Student: Which surface of the target, 2,3-dehydroadipyl-CoA hydratase, does this nanobody cover?

The target sequence is: MSGLLQETRGTVRLLRFDNPARRNALSPALRMELLRALEAAECDPSIRSVLLTGGEEVFCAGGDLGDMRVTELAAGRARMQDNARLVRQMVRMGKPLIAAVEGWAVGAGLSVALACDSIVCGAGARFAAGFGKVGLLADLGQLHTLPARIGWGRARQILMFGQVVEAEEALRIGLADRLCAAGGALAMALELAGRVEQQAPLPLAMTKALLAEGLDLLLEREGELQSQLFLSADHAEGKAAFLAKRPPVFRGN

The starting nanobody is: QVQLQESGGGLVQAGGSLRLSCAASGRNSDFFSTGWFRQAPGKEREFVTAIFVSDGEPNYADSVKGRFTISRDNAKNTAYLQMNSLKPEDTAVYYCAGDNGYSEGDPWDYAYWGQGTQVTVSS

Backbone model:
């Protein structure tokens, strides 16, 4: 069964994560489904913009730790190459991508929201990096996209010190672009998507492409480093601590 | 409605073996991880073992490493706990638990729990 539902509303393609039992965790299969859906929407002349949502309870609670067992460097490298393909599509496709965030956007979920051109959040939305607690580097372009929105100082609080950012603060610091009552993010995102019809498509696509410059080098470097971290003892400990519901004990290996 | 049903508990002599089962059913019972906890009289509930559902990667408390093995039959949505070389200290109510991802406010808790099954190890 697909974990991604698709729907068209006028010129808008709506993509919804639909795996609530796992809080819409971004499994390798779901990442590829999303990539294919974005490529299809880009090529469809009836579509002007794409909305991404997790429904009313959670946007995306990160990667699927149980689906990311990597025991070899080559496998980790391949995983990161697939991740880079998804992010490149999101930041470079010639159509706007809007995230409608309710509840948690954590780890890979935060990265996917940040790869969108606009983030609309409900009052219950919460944002966190989460990667450090499992012995990993922030990936899916987050080390580029997060500081681009909120500046280096604030990005470090989230990335290095584990700050959780709630919806009002997210709007205040520029992590989110719009704020609405809980449950209202999809409706507000659809209204914003309607404004895209008043924009010339080519300059909009060119603007998005130029704003994405600089991301390729970061994605290559994050792939090289994360491939090493997948094999680290601390990543194994991070997974073990997650299963045991205890604080991890990291040793720097 | 998610339901977790433990079975296989009972009385066993020290050095013996038991196998516990935990069958999950209901909507949203496709868990991220499944685990076993135990609680002896007068003690706090403690972690025994858990396993990621997708790749089968397990974790064990130090007190049971080498003696207990967790496994899954994903087609039956059932987790198993094979307990070998049982000791009187293993006497407890054993609870199955299911986790549906990161907790928003309590990273130390599973979302769903069974009713428990008694394991008694006599000397």
């Amino acid at each position: 069964m697909s974990g991604l539902l698709q729907e068209t509303r006028g010129t808008v393609r709506l993509l919804r994560f639909d795996n609530p039992a796992r809080r819409n965790a971004l499994s390798p299969a779901l990442r590829m489904e999303l990539l294919r859906a974005l490529e299809a929407a880009e090529c469809d002349p009836s579509i002007r913009s794409v909305l991404l949502t997790g429904g009313e309870e959670v946007f995306c609670a990160g990667g699927d730790l149980g689906d990311m067992r990597v025991t070899e460097l080559a496998a980790g490298r391949a995983r990161m190459q697939d991740n880079a393909r998804l992010v490149r599509q999101m930041v470079r496709m010639g159509k706007p991508l809007i995230a409608a965030v309710e509840g948690w956007a954590v780890g890979a979920g935060l990265s996917v929201a940040l790869a969108c051109d606009s983030i609309v959040c409900g009052a219950g939305a919460r944002f966190a990096a989460g990667f450090g607690k499992v012995g990993l580097l922030a990936d899916l372009g987050q080390l580029h996209t997060l500081p681009a929105r909120i500046g280096w100082g604030r990005a470090r609080q989230i990335l290095m010190f584990g700050q959780v950012v709630e919806a009002e603060e997210a709007l205040r610091i520029g992590l989110a672009d719009r704020l609405c009552a809980a449950g209202g993010a999809l409706a507000m995102a659809l209204e914003l998507a309607g404004r895209v019809e008043q924009q010339a498509p080519l300059p909009l696509a060119m603007t998005k492409a130029l704003l994405a410059e600089g991301l390729d080098l970061l994605l290559e470097r994050e792939g090289e480093l994360q491939s090493q971290l997948f094999l680290s003892a601390d990543h194994a400990e991070g997974k073990a601590a997650f299963l045991a519901k205890r604080p991890p004990v990291f040793r720097g290996n | 409605q998610v339901q977790l049903q433990e079975s296989g508990g009972g009385l066993v002599q020290a050095g013996g073996s038991l196998r516990l089962s935990c069958a999950a059913s209901g909507r949203n019972s496709d868990f991220f991880s499944t685990g076993w906890f135990r609680q002896a009289p007068g003690k706090e509930r403690e972690f025994v073992t858990a396993i990621f559902v997708s790749d089968g990667e397990p974790n064990y408390a130090d007190s049971v490493k080498g003696r207990f093995t967790i496994s899954r039959d994903n087609a039956k949505n059932t987790a198993y706990l094979q307990m070998n070389s049982l000791k009187p200290e293993d006497t407890a109510v054993y609870y199955c638990a299911g986790d549906n991802g990161y907790s928003e406010g309590d990273p130390w808790d599973y979302a769903y729990w069974g009713q428990g099954t008694q394991v008694t190890v006599s000397s």

Tutor: It covers the target loops at A21 to R23 and A61 to R69, the strand residue W104, and a helix carrying K239, F242 and L243, with K245 just beyond. The surface mixes hydrophobic patches with positive charges. Numbering runs sequentially along each chain, without an antibody scheme. All structures and binding changes here are computed predictions, unconfirmed by measurement. Each variant edits the binder and is compared with the parent, the best design so far.

Student: What does D30S+S54G do?

Tutor: Both original residues hold the target's R22, D30 in CDR1 by a salt bridge and S54 in CDR2 by a hydrogen bond. Predicted affinity is lower. The replacements only graze the target, and binder Y102 loses its hydrogen bond to target R23. Removing polar partners from R22 probably hurts, though the edits cannot be judged separately.

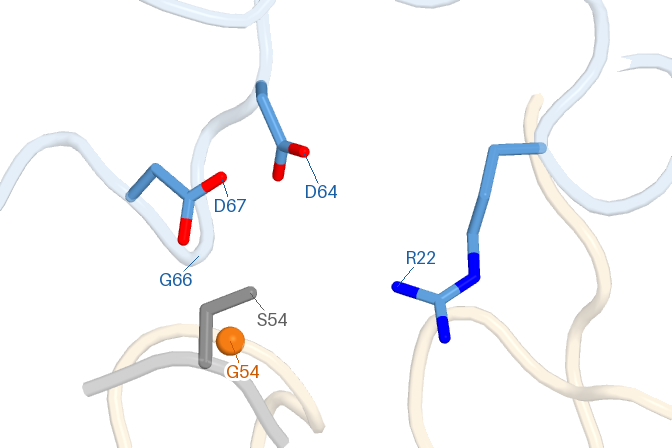
S54G is shown with the old side chain in gray, the new residue in orange, and target R22, D64, G66 and D67 in blue. Throughout, dashed lines are the polar contacts of just the one model drawn; the text follows the consensus of the predictions, so the two can differ.

Student: And F32P+S54T+D99E?

Tutor: Binder F32 rests against target D64, L65 and F242, S54 bonds to R22, and D99 in CDR3 pairs with target K245. This variant is predicted to bind far more weakly, and no reliable placement emerges. Proline removes an aromatic ring and constrains the backbone, but any of the edits could be responsible.

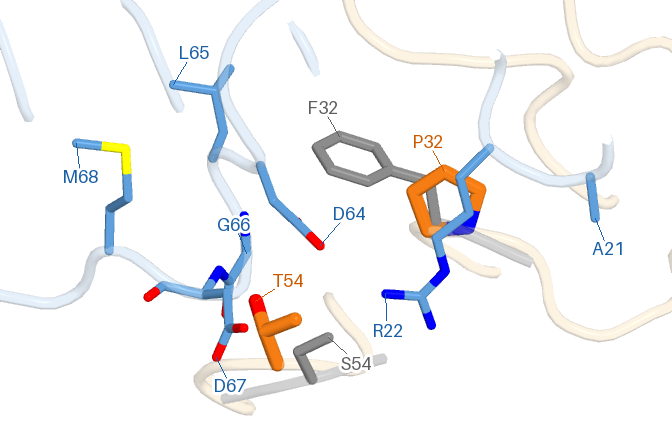
S54T+F32P is overlaid on the parent's pose near target R22, D64, L65 and G66.

Student: How about F52L+N100I+E104Y?

Tutor: F52 in CDR2 lies between the target's L65 loop and F242 helix. In CDR3, N100 meets target A21 and E104 meets target W104. The combination is computed to be strongly unfavorable. Its binding geometry is uncertain, so it is only a guess that leucine underfills the ring's space.

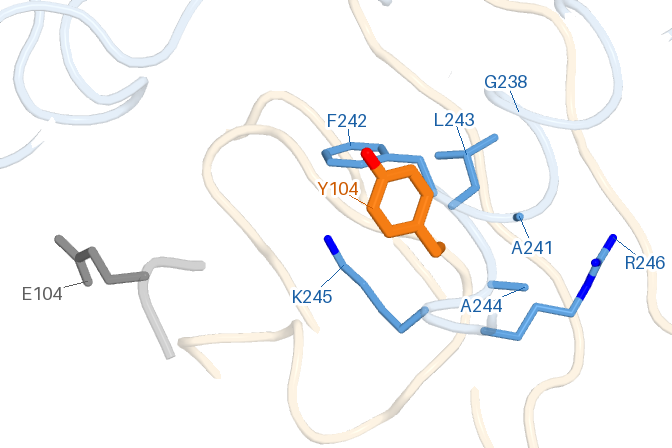
E104Y is superimposed on the parent's pose, with target F242, L243, K245 and R246.

Student: What happens with F31E alone?

Tutor: F31 in CDR1 hydrogen-bonds to target R22 through its backbone. The edit is predicted to weaken binding greatly, leaving no dependable model of the complex. The contacts do not explain this, since glutamate has the same backbone. Perhaps the ring supports the loop's shape.

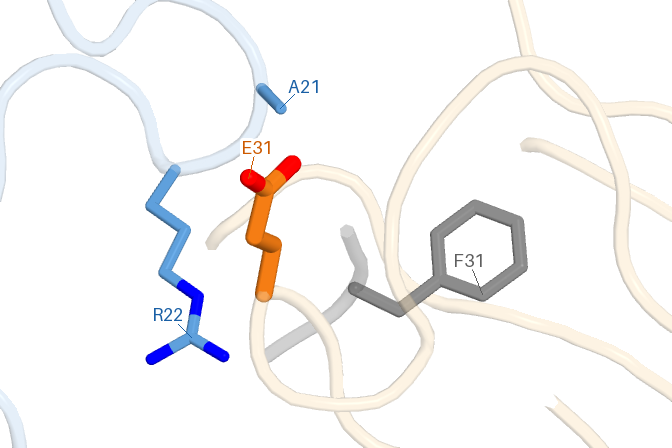
F31E is placed on the parent's pose beside target A21 and R22.

Student: What about S54P+P58R+N59T?

Tutor: All are in CDR2. S54 bonds to target R22, P58 brushes target L243, and N59 lies against L243 while hydrogen-bonding to the target backbone at A240. Predicted affinity is much lower, and the new contacts cannot be trusted. Removing one proline and adding another may distort the loop, and hydrogen bonds may be lost too.

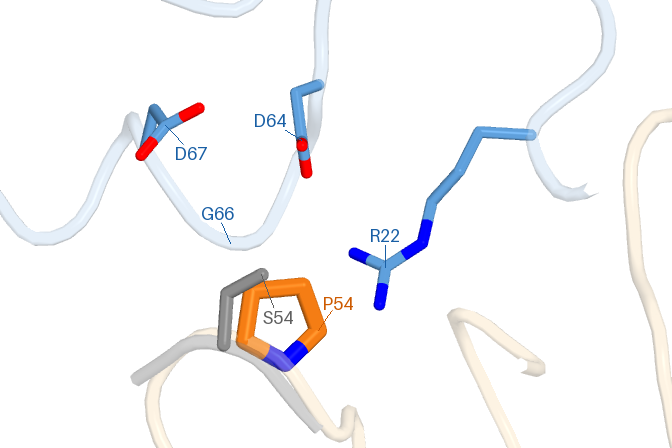
S54P appears with target R22, D64, G66 and D67.

Student: How does Y102F fare?

Tutor: Y102 in CDR3 sits against target A61 and F242, with its backbone bonded to R23. The variant is predicted to bind more tightly and becomes the parent. F102 only skims target R23, A61, V106 and F242, so the contacts do not account for the gain. Possibly, shedding the hydroxyl makes the ring cheaper to bury among nonpolar neighbors.

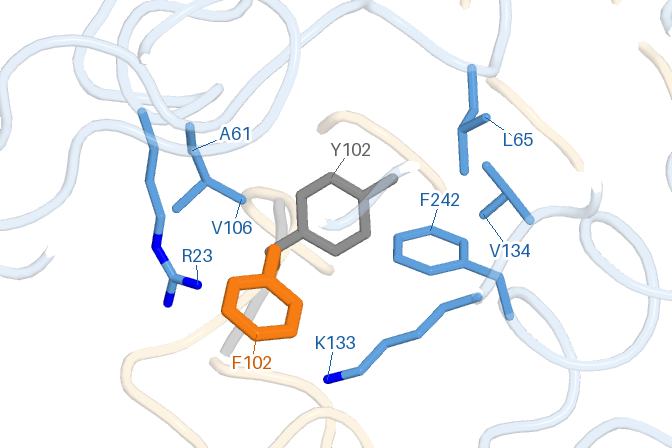
Y102F is shown among target R23, A61, L65, V106, V134 and F242.

Student: What does R27Y+F52R do on that parent?

Tutor: R27 in CDR1 has no lasting target contact, while F52 lies against target L65, G66, K239, F242 and L243. This is expected to be a far weaker binder, with no clear docking position. Arginine at 52 would put a charge in a largely hydrophobic spot near K239, a plausible cause that this pair does not isolate.

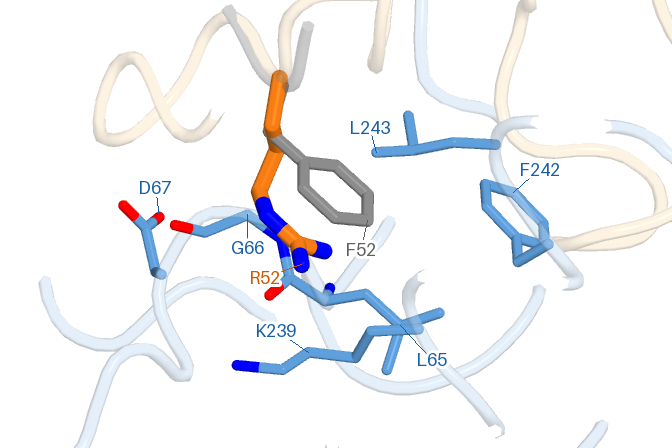
F52R is overlaid on the parent's pose amid target L65, G66, K239, F242 and L243.

Student: And A50W?

Tutor: The methyl group of A50 in CDR2 touches target L243. Predicted affinity is far lower, and the binder cannot be placed with confidence. There is probably no room for tryptophan so close to the helix.

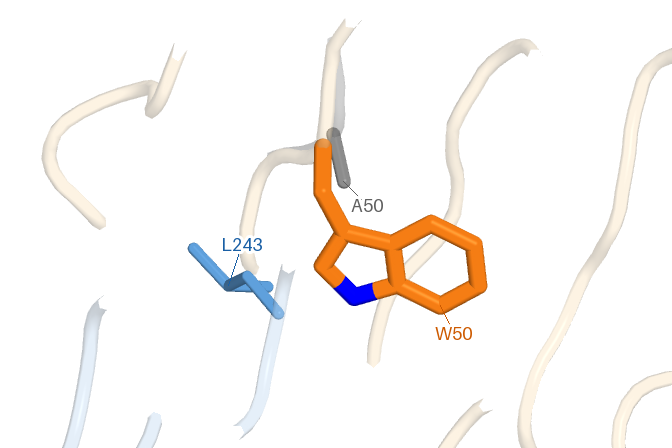
A50W is superimposed on the parent's pose next to target L243.

Student: What comes of N59Q?

Tutor: Binder N59 contacts target A240 and L243 and hydrogen-bonds to the A240 backbone. Predicted affinity is essentially unchanged, so the parent stays. The longer glutamine keeps the packing but loses the bond, suggesting that this bond adds little.

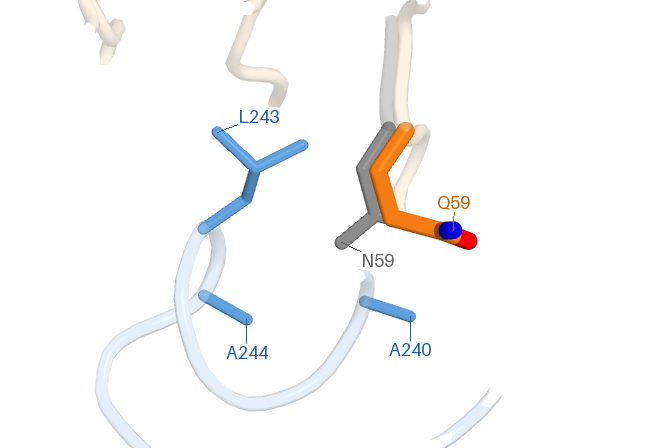
N59Q appears beside target A240, L243 and A244.

Student: How about G105V+P107W?

Tutor: In CDR3, G105 just reaches target W104, and P107 grazes target K245. The pair is predicted to strengthen binding and is carried forward. V105 now rests on W104, and W107 lies against target K133, F242 and P248. Between them, binder D106 gains a salt bridge to R23 and a backbone hydrogen bond to K245. The larger nonpolar side chains probably fill unused space, though their separate shares are unknown.

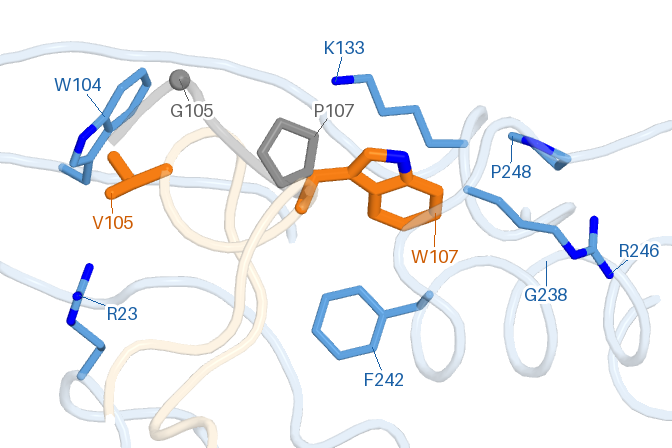
G105V+P107W is shown with target R23, W104, K133, F242 and P248.

Student: What about S54D+G101F+W108G?

Tutor: Binder S54 bonds to target R22, G101 lightly touches R23 and F242, and W108 leans on target R246 and P247. The set is computed to be favorable and gives the new parent. D54 forms a salt bridge with R22, although it sits near the target's like-charged D64 and D67. F101 lies along R22 and R23, while G108 makes almost no contact. Binder N100 gains a backbone bond to R22, but binder E104 and D106 lose salt bridges. A closer fit around R22 may outweigh those losses, but no single edit can be credited.

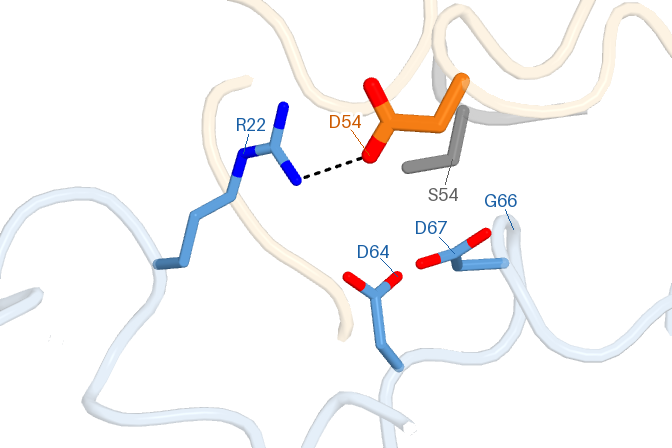
S54D is drawn with target R22, D64, G66 and D67.

Student: What happens with N28L+N100G?

Tutor: Binder N28 brushes target A21, and N100 has that backbone bond to R22. The variant is predicted to bind more weakly. L28 finds no steady partner and G100 still bonds to R22, but binder D30 loses its salt bridge there, and binder F32 and D55 lose interactions with target G66. Glycine's flexibility or a shift in CDR1 may unsettle these neighbors.

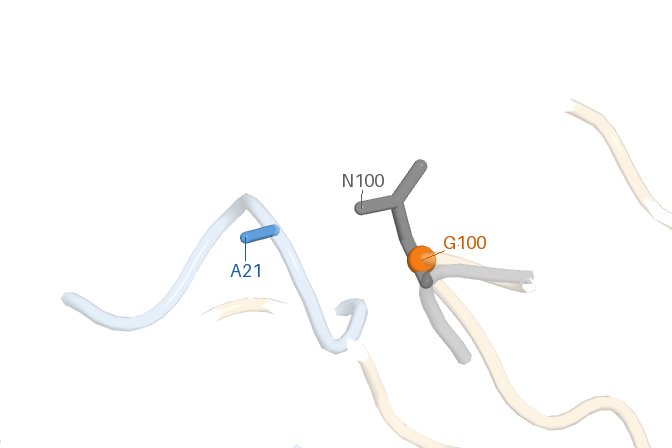
N100G is shown with target A21.

Student: And S103D?

Tutor: S103 in CDR3 has no consistent contact with the target. The edit is computed to be about neutral and is not kept. D103 only skims target R23 and F242, while binder D54 loses its salt bridge to R22. An acid near an arginine apparently earns little without pairing closely.

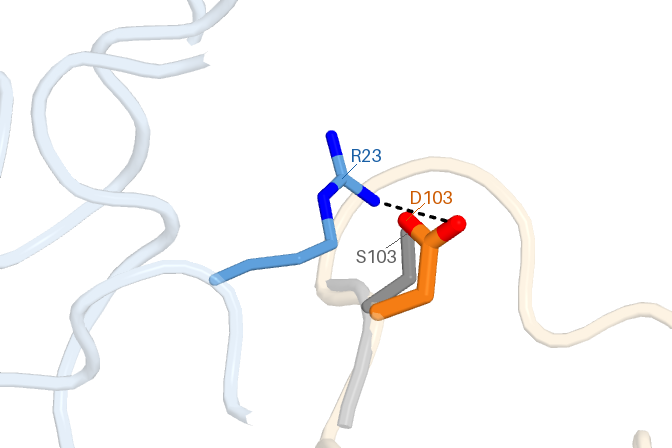
S103D appears near target R23.

Student: How does F32I+S33A+E104Y fare?

Tutor: Binder F32 now touches target R22, D64 to G66 and F242. S33 brushes the target helix, and E104 meets target V106 and G130. Predicted affinity is about the same, and the parent stands. I32 keeps only R22 and F242, and A33 remains peripheral. Y104 settles against target G62, G130 and V134 and hydrogen-bonds to the G63 backbone. Gains and losses may cancel.

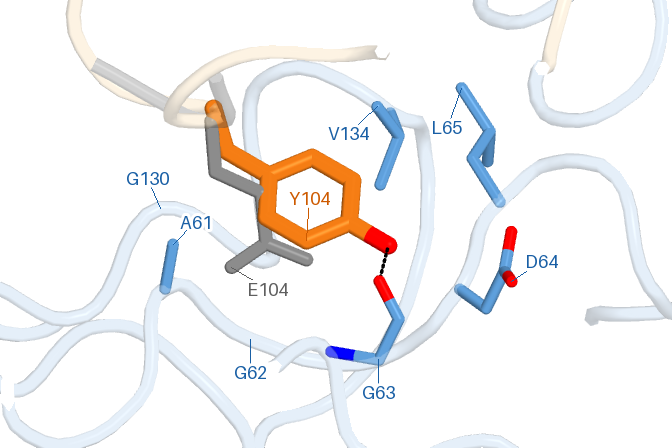
E104Y is drawn among target G62, G63, G130 and V134.

Student: What does D55R+F101D do?

Tutor: Binder D55 contacts target G66 and R69, bonding to G66 backbone to backbone, while F101 covers R22 and R23. This is expected to be a weaker binder. D101 gains a salt bridge to R23 but leaves R22. R55 touches G66 and D67 without the backbone bond, and binder F32 loses part of its hold on that loop. The new charge pair seemingly cannot repay those losses.

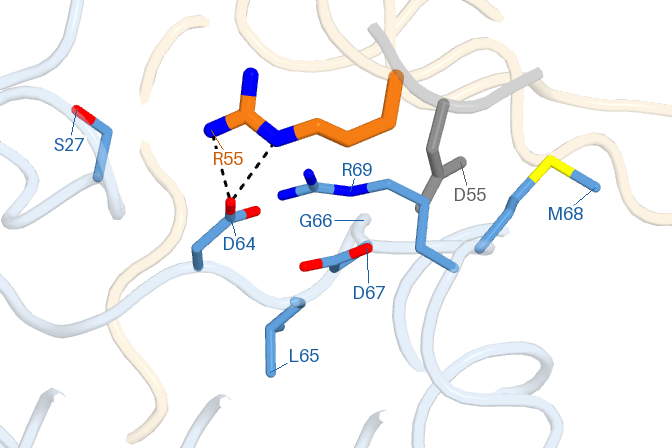
D55R is shown beside target D64, G66, D67 and R69.

Student: Which design is best overall?

Tutor: It carries S54D+G101F+Y102F+G105V+P107W+W108G, and its predicted affinity is far higher than the starting design's. Its interface is modelled with confidence, with F102 now nestled against target L65, V134 and F242.

Its sequence is: QVQLQESGGGLVQAGGSLRLSCAASGRNSDFFSTGWFRQAPGKEREFVTAIFVDDGEPNYADSVKGRFTISRDNAKNTAYLQMNSLKPEDTAVYYCAGDNFFSEVDWGDYAYWGQGTQVTVSS

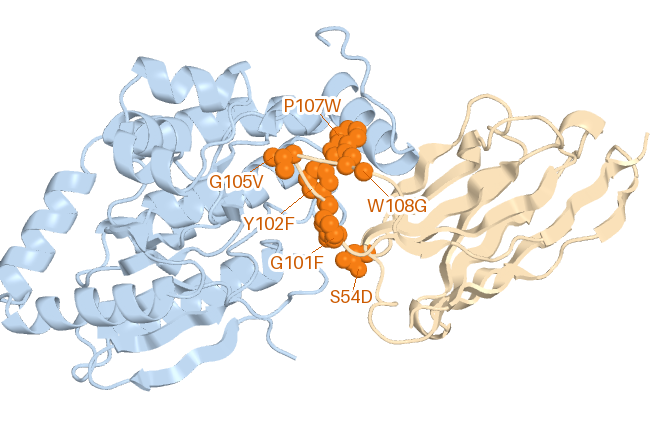
The whole final complex shows the target in pale blue, the binder in pale orange, and side chains that differ from the start as orange spheres.

Student: So what does this target want from a binder?

Tutor: The predictions favor hydrophobic cover around target L65, F242 and L243, supplied by binder F32, F52 and F102, with a small residue at 50. They also favor nonpolar bulk in CDR3 at 101, 105 and 107, though those gains come from combined edits. Around this core, acidic binder residues meet the target's positive charges: D30 and D54 at R22, E57 at K239, and D99 at K245. Binder positions 59 and 103 tolerate modest changes.

The predictions argue against bulk at 50, glutamate at 31 and stripping R22 of its partners. Variants that replace F52 or put proline at 32 or 54 also fare poorly, although each carries other edits. Despite the target's basic residues, neither variant that trades an aromatic ring for an acid is favored.